The target was a nucleotidyltransferase domain-containing protein from the TACK group.

Target sequence: MSIKYYKVSLKEVSGKLKTILEDMPEVKIAVLFGSITRRNFVRDVDVGLYMDPEPDLRKLIKVAGILEDALKIPVDVVPLSKAPPKLRLKALTKGIKLVVRDSRLFSTLLSTALSETEDMDIKLRECTSMSRTSSPLKHPSTKHPKN

Starting antibody Fv, with the heavy and light chains each numbered sequentially: VH: QVQLQQSGADLVRPGASVKLSCTASGFSITEVYMHWVKQRPEQGLEWIGRIYAGDGEIKYAPKFQDKATLTADTSSNTAYLQLSSLTSEDTAVYYCGRGNFKPSWGQGTTLTVSS VL: DIVMTQSQKLMSTSVGDRVSITCKASQIVGYTLAWYQQKPGQSPKPLIYLIDNRHTGVPDRFTGSGSGTDFTLTINNVQSDDLADYFCLQSKNGSYTFGAGTKLELK

Modelled complex:
């Protein structure tokens, strides 16, 4: 299995993506993120999308195909309403804004992704703590303050 | 495949109104911008306006603000261009198009305004 | 309003030549630039979109280039079938503006 990398220009990719996605009124928020923001050679291009109405899988595949045809590079589309919280947070905090039709919507998506990421981190710590505290009882002489 | 079928040629008198149609197949007109363009040989191509049937947004070129009315019927998947108060300056071929960055065009409708 | 200027209205050429047709925008249009070919009695035929992307079926002797406000359509190895009018189209913010066209003819 060979891994293919594509030489990219951030200016060209972001410009073409912005032009295409602005032509889709249902795309309310679009961000470009991932390795293309840091490198000139990438395996794919990551695009975060918030769409209204909410897209089904067929719509997301169609949009990805349109973007891939224009760029000649594989495109991963991340739905900003439903993807895992950490991934949404990465896209919204580190991404380059391509389309922002409503800045209050952008802020709401960011707040939601942050809150859900914190909730997952809290649950993970609780699960890890319970696993460690479920080890064999240290000593059955539990302390009882009264009596 | 994507196709735009426009209404047939029309011959009308000055002062009248006309309504040209553009029926889409292979896509829904609620999913894209639909554009109208006028072409006269000596004046080239002129944008008339666009309509997005998904939310009803319409935008006109200033020159056509008082001449043209864009509408859409989503049940028949058809966009319309109505031209009012016709003069000889309205004699032209009219094209409908879909999309902004990669437009597809209908076959054109020839309108002749003659007394 | 964005004005698209094609300063050459007519260009004479020979089969096999390389020709360049230019289009200048009155303001920056980004990647919203396309090129069309039109023959008498026909609707416009798409050639190039997003400055340099060829439409399906367009021979690779047609290339688009440019940025900002200055754009070029280059036809290498001109064929007799390439004799037509060529015009640019900008679509920034969903409003079309067309160049006046450049007619390509044989010497």
């Amino acid at each position: 299995m060979s891994i293919k990398y594509y030489k990219v220009s951030l200016k060209e990719v972001s410009g073409k993506l912005k032009t295409i996605l602005e032509d889709m009124p249902e795309v309310k928020i679009a961000v470009l993120f991932g390795s293309i923001t840091r490198r000139n050679f990438v395996r794919d291009v990551d695009v975060g999308l918030y769409m209204d109405p909410e897209p089904d899988l067929r719509k997301l595949i169609k949009v990805a195909g349109i973007l891939e045809d224009a760029l000649k590079i594989p495109v991963d589309v991340v739905p900003l309403s439903k993807a895992p919280p950490k991934l949404r947070l990465k896209a919204l905090t580190k991404g380059i804004k391509l389309v922002v039709r409503d800045s209050r919507l952008f802020s709401t998506l960011l707040s939601t992704a942050l809150s859900e990421t914190e909730d997952m981190d809290i649950k993970l710590r609780e699960c890890t703590s319970m696993s460690r505290t479920s080890s064999p009882l240290k000593h059955p002489s539990t302390k009882h303050p009264k009596n | 495949q994507v196709q735009l079928q426009q209404s047939g040629a029309d011959l009308v008198r000055p002062g009248a109104s006309v309504k040209l149609s553009c029926t889409a197949s292979g896509f829904s007109i609620t999913e894209v911008y639909m554009h109208w363009v006028k072409q006269r040989p000596e004046q080239g191509l002129e944008w008339i306006g666009r309509i997005y049937a998904g939310d009803g947004e319409i935008k006109y070129a200033p020159k056509f603000q008082d001449k043209a009315t864009l509408t859409a019927d989503t049940s028949s998947n058809t966009a319309y261009l109505q031209l009012s108060s016709l003069t000889s300056e309205d004699t032209a071929v009219y094209y409908c198009g879909r999309g902004n960055f990669k437009p597809s065009w209908g076959q054109g409708t020839t309108l002749t305004v003659s007394s | 309003d964005i004005v698209m200027t094609q300063s050459q209205k007519l260009m004479s050429t020979s089969v096999g030549d390389r020709v360049s047709i230019t289009c200048k925008a009155s303001q920056i249009v980004g990647y919203t630039l396309a090129w069309y070919q039109q023959k008498p009695g026909q609707s416009p035929k798409p050639l190039i979109y997003l400055i340099d992307n060829r439409h399906t079926g367009v021979p690779d002797r047609f290339t688009g280039s440019g940025s900002g406000t200055d754009f070029t359509l280059t036809i290498n190895n001109v064929q007799s079938d390439d004799l037509a009018d060529y015009f640019c189209l900008q679509s920034k913010n969903g409003s079309y503006t067309f160049g006046a066209g450049t007619k390509l003819e044989l010497k």

The structures and changes in binding described here were all predicted by computation, and none was measured.

The first step, light D52→N + light H55→F, was predicted to stabilize the complex. Light D52 had formed a salt bridge with target K16 but also sat near the negative charge of target E12. Asparagine kept a hydrogen bond to K16 without that repulsion, a plausible source of the gain, though light 55, which made no steady contact either way, may have contributed. Elsewhere, light T32 gained packing on target T19, while heavy E31 and N100 lost contacts. This design became the running best.

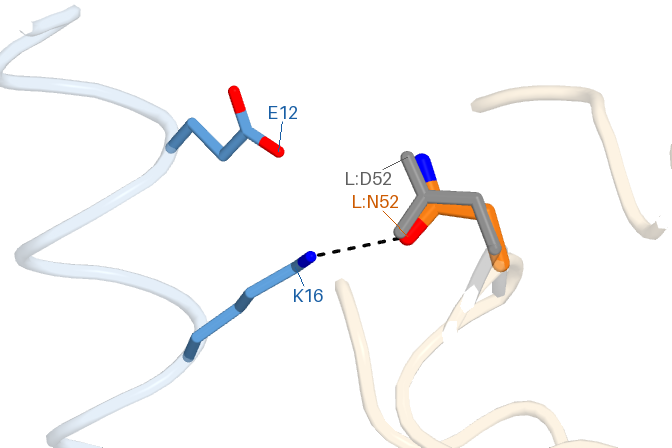
Light D52→N beside target E12 and K16, with the old side chain gray, the new one orange and the target's residues blue. Only one of the repeated predictions is pictured each time, with dashes for its possible hydrogen bonds; some don't hold up in repeat predictions, and the text doesn't count them.

Heavy Y33→M + heavy F101→L + light Y31→G was predicted to diminish binding sharply. Heavy Y33 had packed on target D23 and P25, heavy F101 on target T19, I20 and D23, and light Y31 on the helix bearing target E12, G15 and K16. The variant could not be placed reliably, perhaps because three broad aromatic surfaces vanished at once.

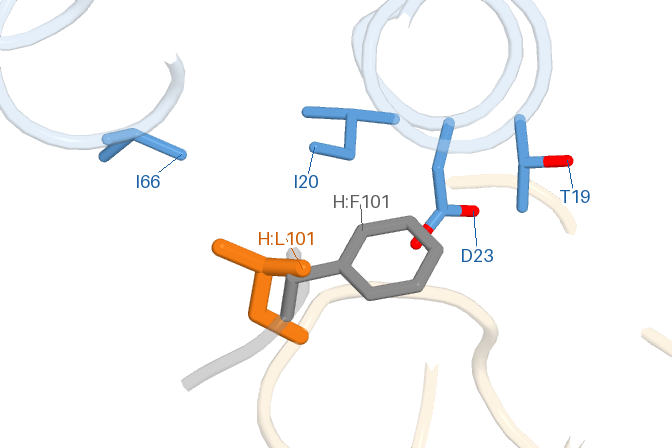
Heavy F101→L with target T19, I20, D23 and I66.

Heavy Y33→F + light Y31→F + light N53→I was predicted to destabilize the complex. Both phenylalanines preserved the tyrosines' packing. In CDR-L2, however, light N53 had hydrogen-bonded to target K16 and the backbone of target A70, whereas isoleucine only packed on A70. Light N52 also lost its bond to K16, so the missing polar contacts were a likely cost.

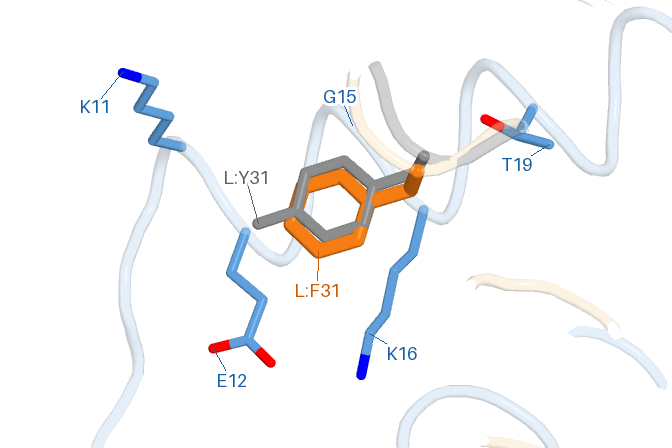
Light Y31→F with target K11, E12, G15, K16 and T19.

With heavy G99→F + heavy K102→R, predicted binding was essentially unchanged. In CDR-H3, position 99 only grazed target D23 as either residue, and neither lysine nor arginine at 102 held a steady contact. The running best stayed as it was.

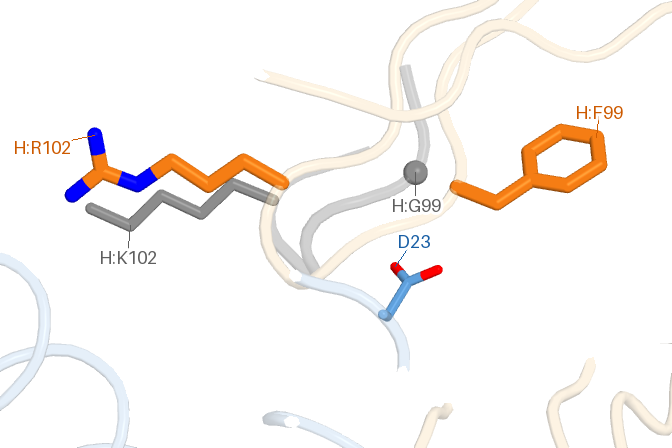
Heavy G99→F + heavy K102→R near target D23.

A large destabilization was predicted for heavy Y33→I + heavy Y52→H + heavy F101→L. Both heavy tyrosines had rested against target P25, and heavy F101 against the nearby target helix. No dependable binding arrangement emerged. Aromatic rings stack well on proline, so weakening both contacts with P25 may have mattered.

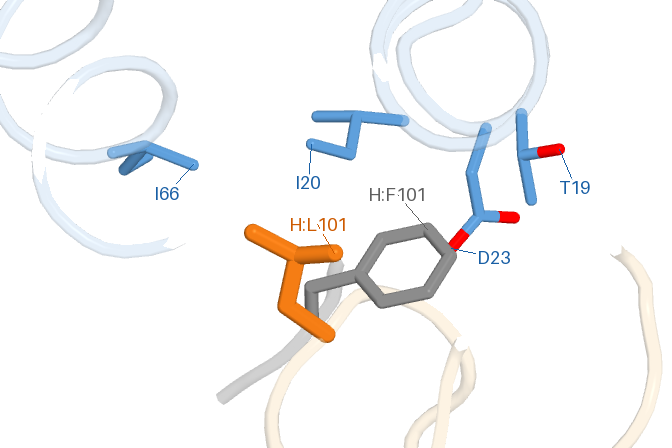
Heavy F101→L beside target T19, I20, D23 and I66.

Heavy Y33→H + light Y31→I + light Y49→W was predicted to diminish binding greatly. The replacements shrank two packing tyrosines and enlarged a framework residue that had only brushed target D69 and A70. With no reliable model of the complex, lost packing could not be distinguished from crowding.

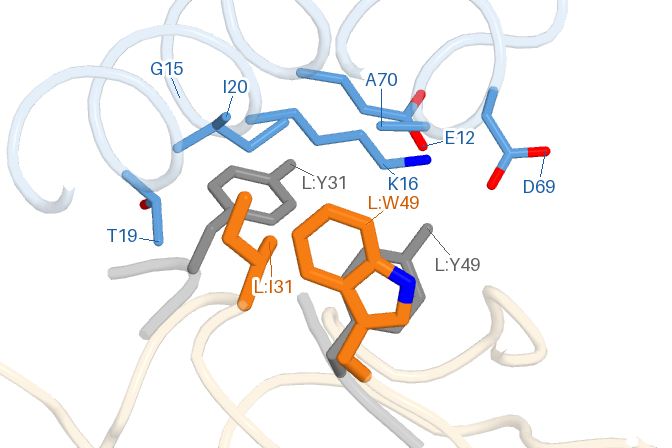
Light Y31→I + light Y49→W with target E12, G15, K16, T19, I20, D69 and A70.

Heavy E31→A + heavy D55→P + light Y31→K was predicted to destabilize the complex severely. The two heavy residues had made only glancing contact with target E26 and K28, while light Y31 had lain against the target helix. The variant's position was uncertain. Lysine may have been a poor cover for target G15, whose lack of a side chain leaves room for a flat ring, and proline could have distorted CDR-H2.

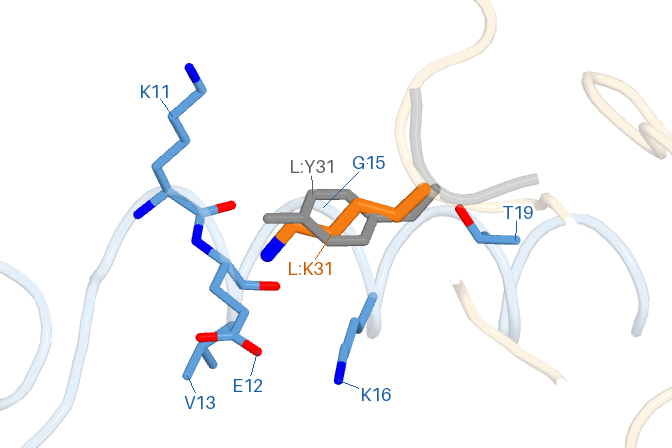
Light Y31→K, with the variant laid onto the earlier design's pose, near target E12, G15 and K16.

Predicted binding fell steeply with heavy Y33→L + light L50→V. Light L50 had packed on target K16, T19 and I20, and the shorter, β-branched valine may not have reached them. Heavy 33 simultaneously lost its ring against target P25, and no convincing pose remained to separate the effects.

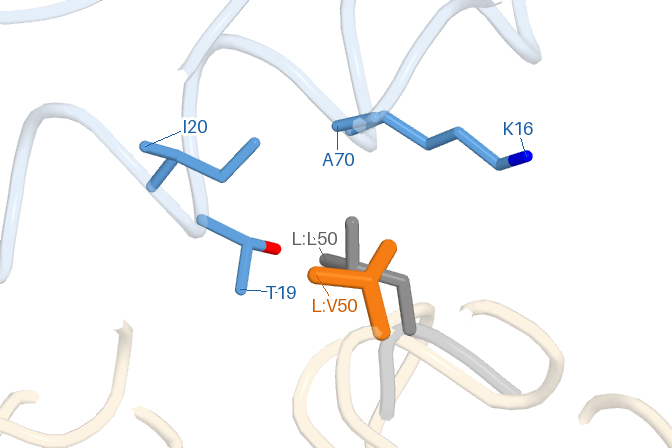
Light L50→V with target K16, T19, I20 and A70.

Heavy G99→P + heavy F101→Y was predicted to destabilize the complex greatly. Heavy G99 had hardly reached target D23, while heavy F101 had packed on target T19, I20 and D23. The variant had no trustworthy pose. Proline restricts the backbone and might have reshaped CDR-H3, though the added hydroxyl could not be excluded as a cause.

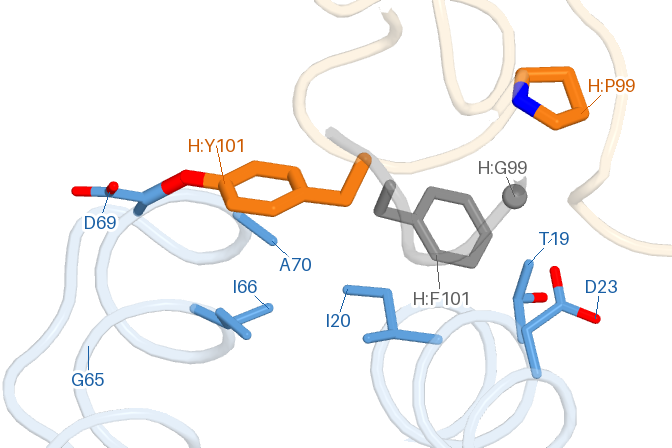
Heavy F101→Y + heavy G99→P with target residues including T19, I20, D23 and I66.

A marked loss of binding was predicted for heavy Y33→F + light N52→S + light N53→T. The antibody shifted, and none of the three new residues held a steady contact. Since phenylalanine at heavy 33 had kept its packing in an earlier step, the shorter light side chains were the likelier cause, perhaps failing to reach target K16 and A70.

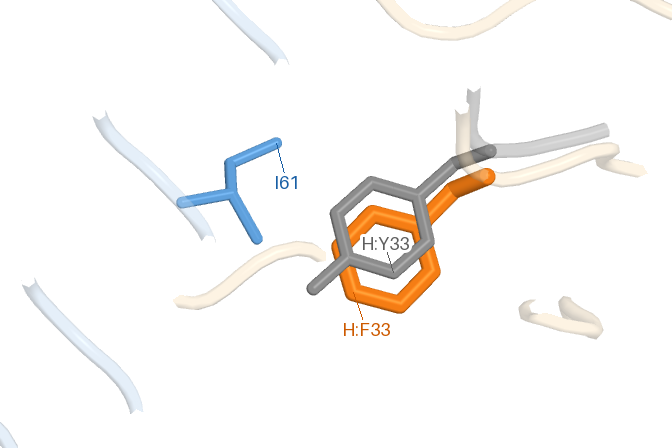
Heavy Y33→F, with the old binder laid onto the new pose, near target I61.

Heavy G54→R + heavy G99→F + heavy N100→G was predicted to boost binding. Heavy G54 had made no steady contact, but arginine reached from CDR-H2 to form a salt bridge with target D52 and pack on target P53. Heavy 100 lost a backbone hydrogen bond to target D23, and heavy 99 remained marginal. The arginine's new contacts offered the simplest explanation, although it was never tried alone. All three replacements entered the running best.

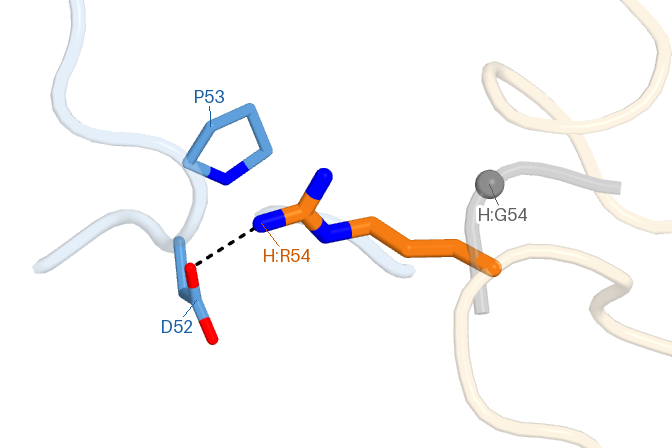
Heavy G54→R with target D52 and P53.

Heavy Y33→S + light Y31→K + light L50→Q was predicted to diminish binding drastically. In the new running best, heavy Y33 had added a hydrogen bond to target R101, which serine was probably too short to keep. Both light positions also traded packing side chains for more polar ones, and the complex could not be modelled with confidence.

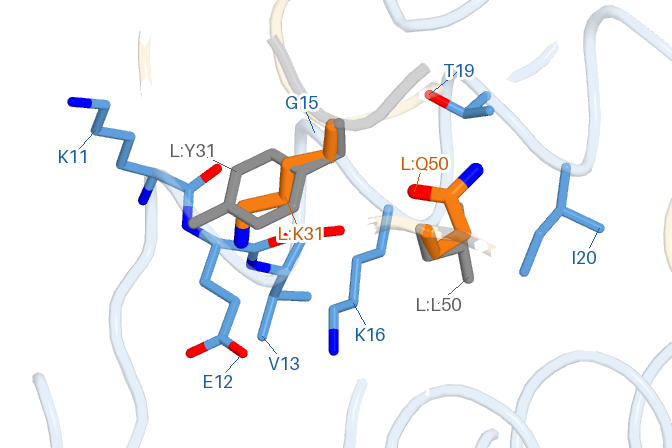
Light L50→Q + light Y31→K, with the variant laid onto the earlier design's pose, near target E12, G15, K16, T19 and I20.

Heavy Y52→H + light Y49→I was predicted to leave stability about the same. Histidine still packed on target P25, suggesting that a smaller ring sufficed with heavy Y33 intact. Light 49 lost its faint contact with target A70, and light T32 its packing on target T19, while heavy E31 gained a salt bridge with target K59 but approached the like-charged target E26. Neither replacement was kept.

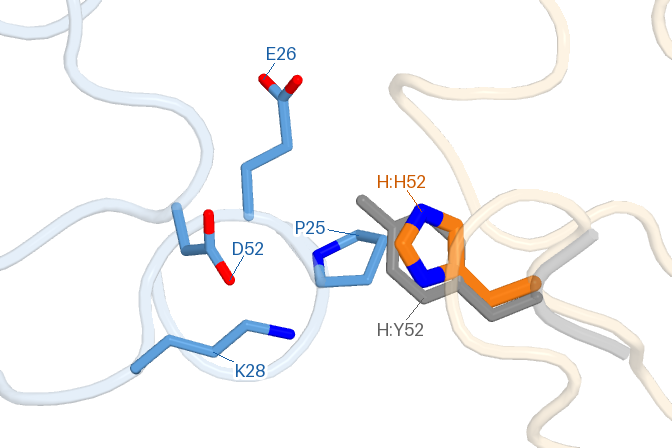
Heavy Y52→H with target P25, E26, K28 and D52.

No appreciable change in binding was predicted for heavy F99→W + heavy F101→Y, and the running best stood. Heavy F101 had by then moved to target M24 and I66, and tyrosine retained the packing on I66. Tryptophan made no steady contact. This tolerance of tyrosine pointed toward proline as the earlier problem, although the surrounding loop had since changed.

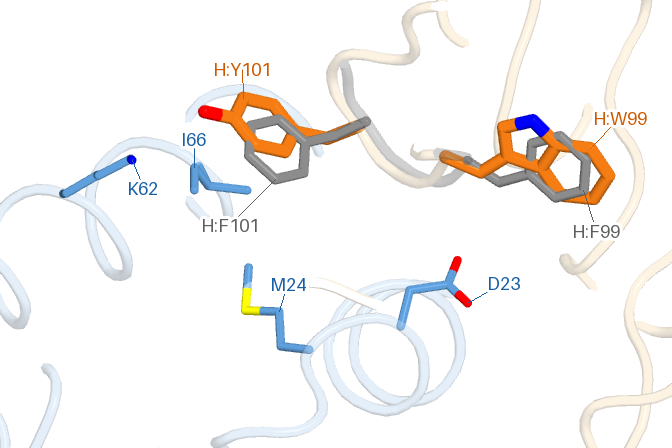
Heavy F101→Y + heavy F99→W with target D23, M24, K62 and I66.

Heavy Y33→R + heavy H35→L + heavy D55→N was predicted to destabilize the complex substantially. Arginine still packed on target P25 and formed a salt bridge with target D23, but it replaced the hydrogen bond to target R101 with a nearby like charge. Heavy 35 lost its slight contact with D23. Salt bridges from heavy D55 to target K28 and from heavy R54 to target D52 also disappeared. The new ion pair apparently could not offset these costs.

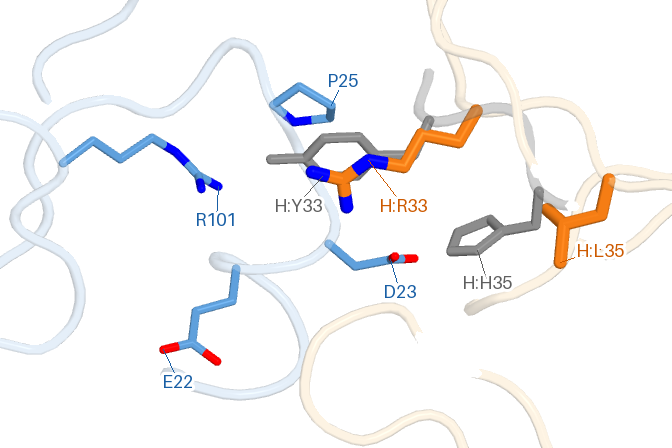
Heavy Y33→R + heavy H35→L with target E22, D23, P25 and R101.

Heavy D55→K + heavy F101→A was predicted to stabilize the complex. Reversing the charge at heavy 55 exchanged a salt bridge with target K28 for one with target D52. Alanine gave up the packing on target M24 and I66, only skimming I20 and I66, so the ring was evidently dispensable here. Heavy E31 gained contacts with target E26 and K59, and heavy R50 no longer sat near the like-charged target R101. Neither replacement could be credited alone, and both joined the running best.

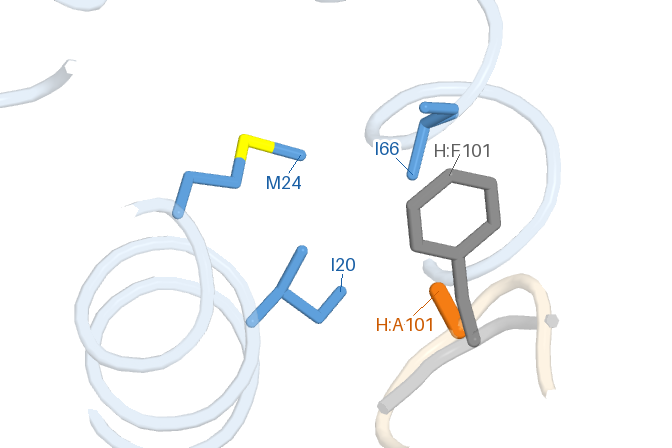
Heavy F101→A with target I20, M24 and I66.

Heavy K55→A + heavy K102→Q was predicted to have little effect on binding, and was not kept. Glutamine packed on target I66 as lysine had, while alanine lost the salt bridge to target D52. That bridge therefore seemed unnecessary, and the preceding gain may have owed more to removing aspartate or phenylalanine.

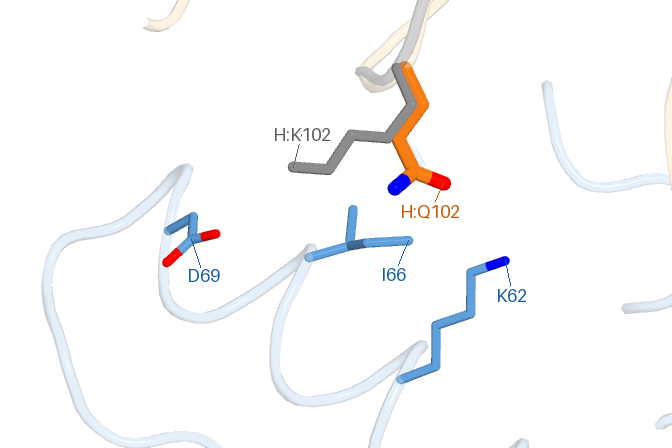
Heavy K102→Q with target K62, I66 and D69.

The overall best design, predicted with a confident interface to bind far better than the start, carried heavy G54→R + D55→K + G99→F + N100→G + F101→A and light D52→N + H55→F.

Its sequence: VH: QVQLQQSGADLVRPGASVKLSCTASGFSITEVYMHWVKQRPEQGLEWIGRIYARKGEIKYAPKFQDKATLTADTSSNTAYLQLSSLTSEDTAVYYCGRFGAKPSWGQGTTLTVSS VL: DIVMTQSQKLMSTSVGDRVSITCKASQIVGYTLAWYQQKPGQSPKPLIYLINNRFTGVPDRFTGSGSGTDFTLTINNVQSDDLADYFCLQSKNGSYTFGAGTKLELK

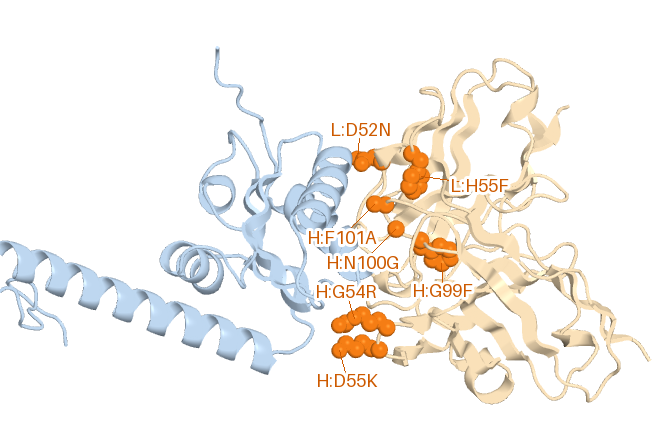
The whole final complex, with the target pale blue, the binder pale orange and the side chains that differ from the start as orange spheres.

Overall, the predictions favored keeping tyrosine at heavy 33 against target D23, P25 and R101, tyrosine at light 31 over target E12, G15 and K16, and leucine at light 50 against target K16, T19 and I20. Every variant altering these positions fared worse, though always with other replacements present. They also favored neutral amides at light 52 and 53 to hydrogen-bond with target K16 and the A70 backbone, a long positive side chain at heavy 54 for target D52, and a ring at heavy 52 against target P25.

Heavy 55, 99, 101 and 102 accepted varied side chains in at least some settings. The predictions argued for avoiding negative charge beside target E12, positive charge at heavy 33 beside target R101, shorter side chains at light 50, 52 and 53 and, more tentatively, proline at heavy 55 or 99.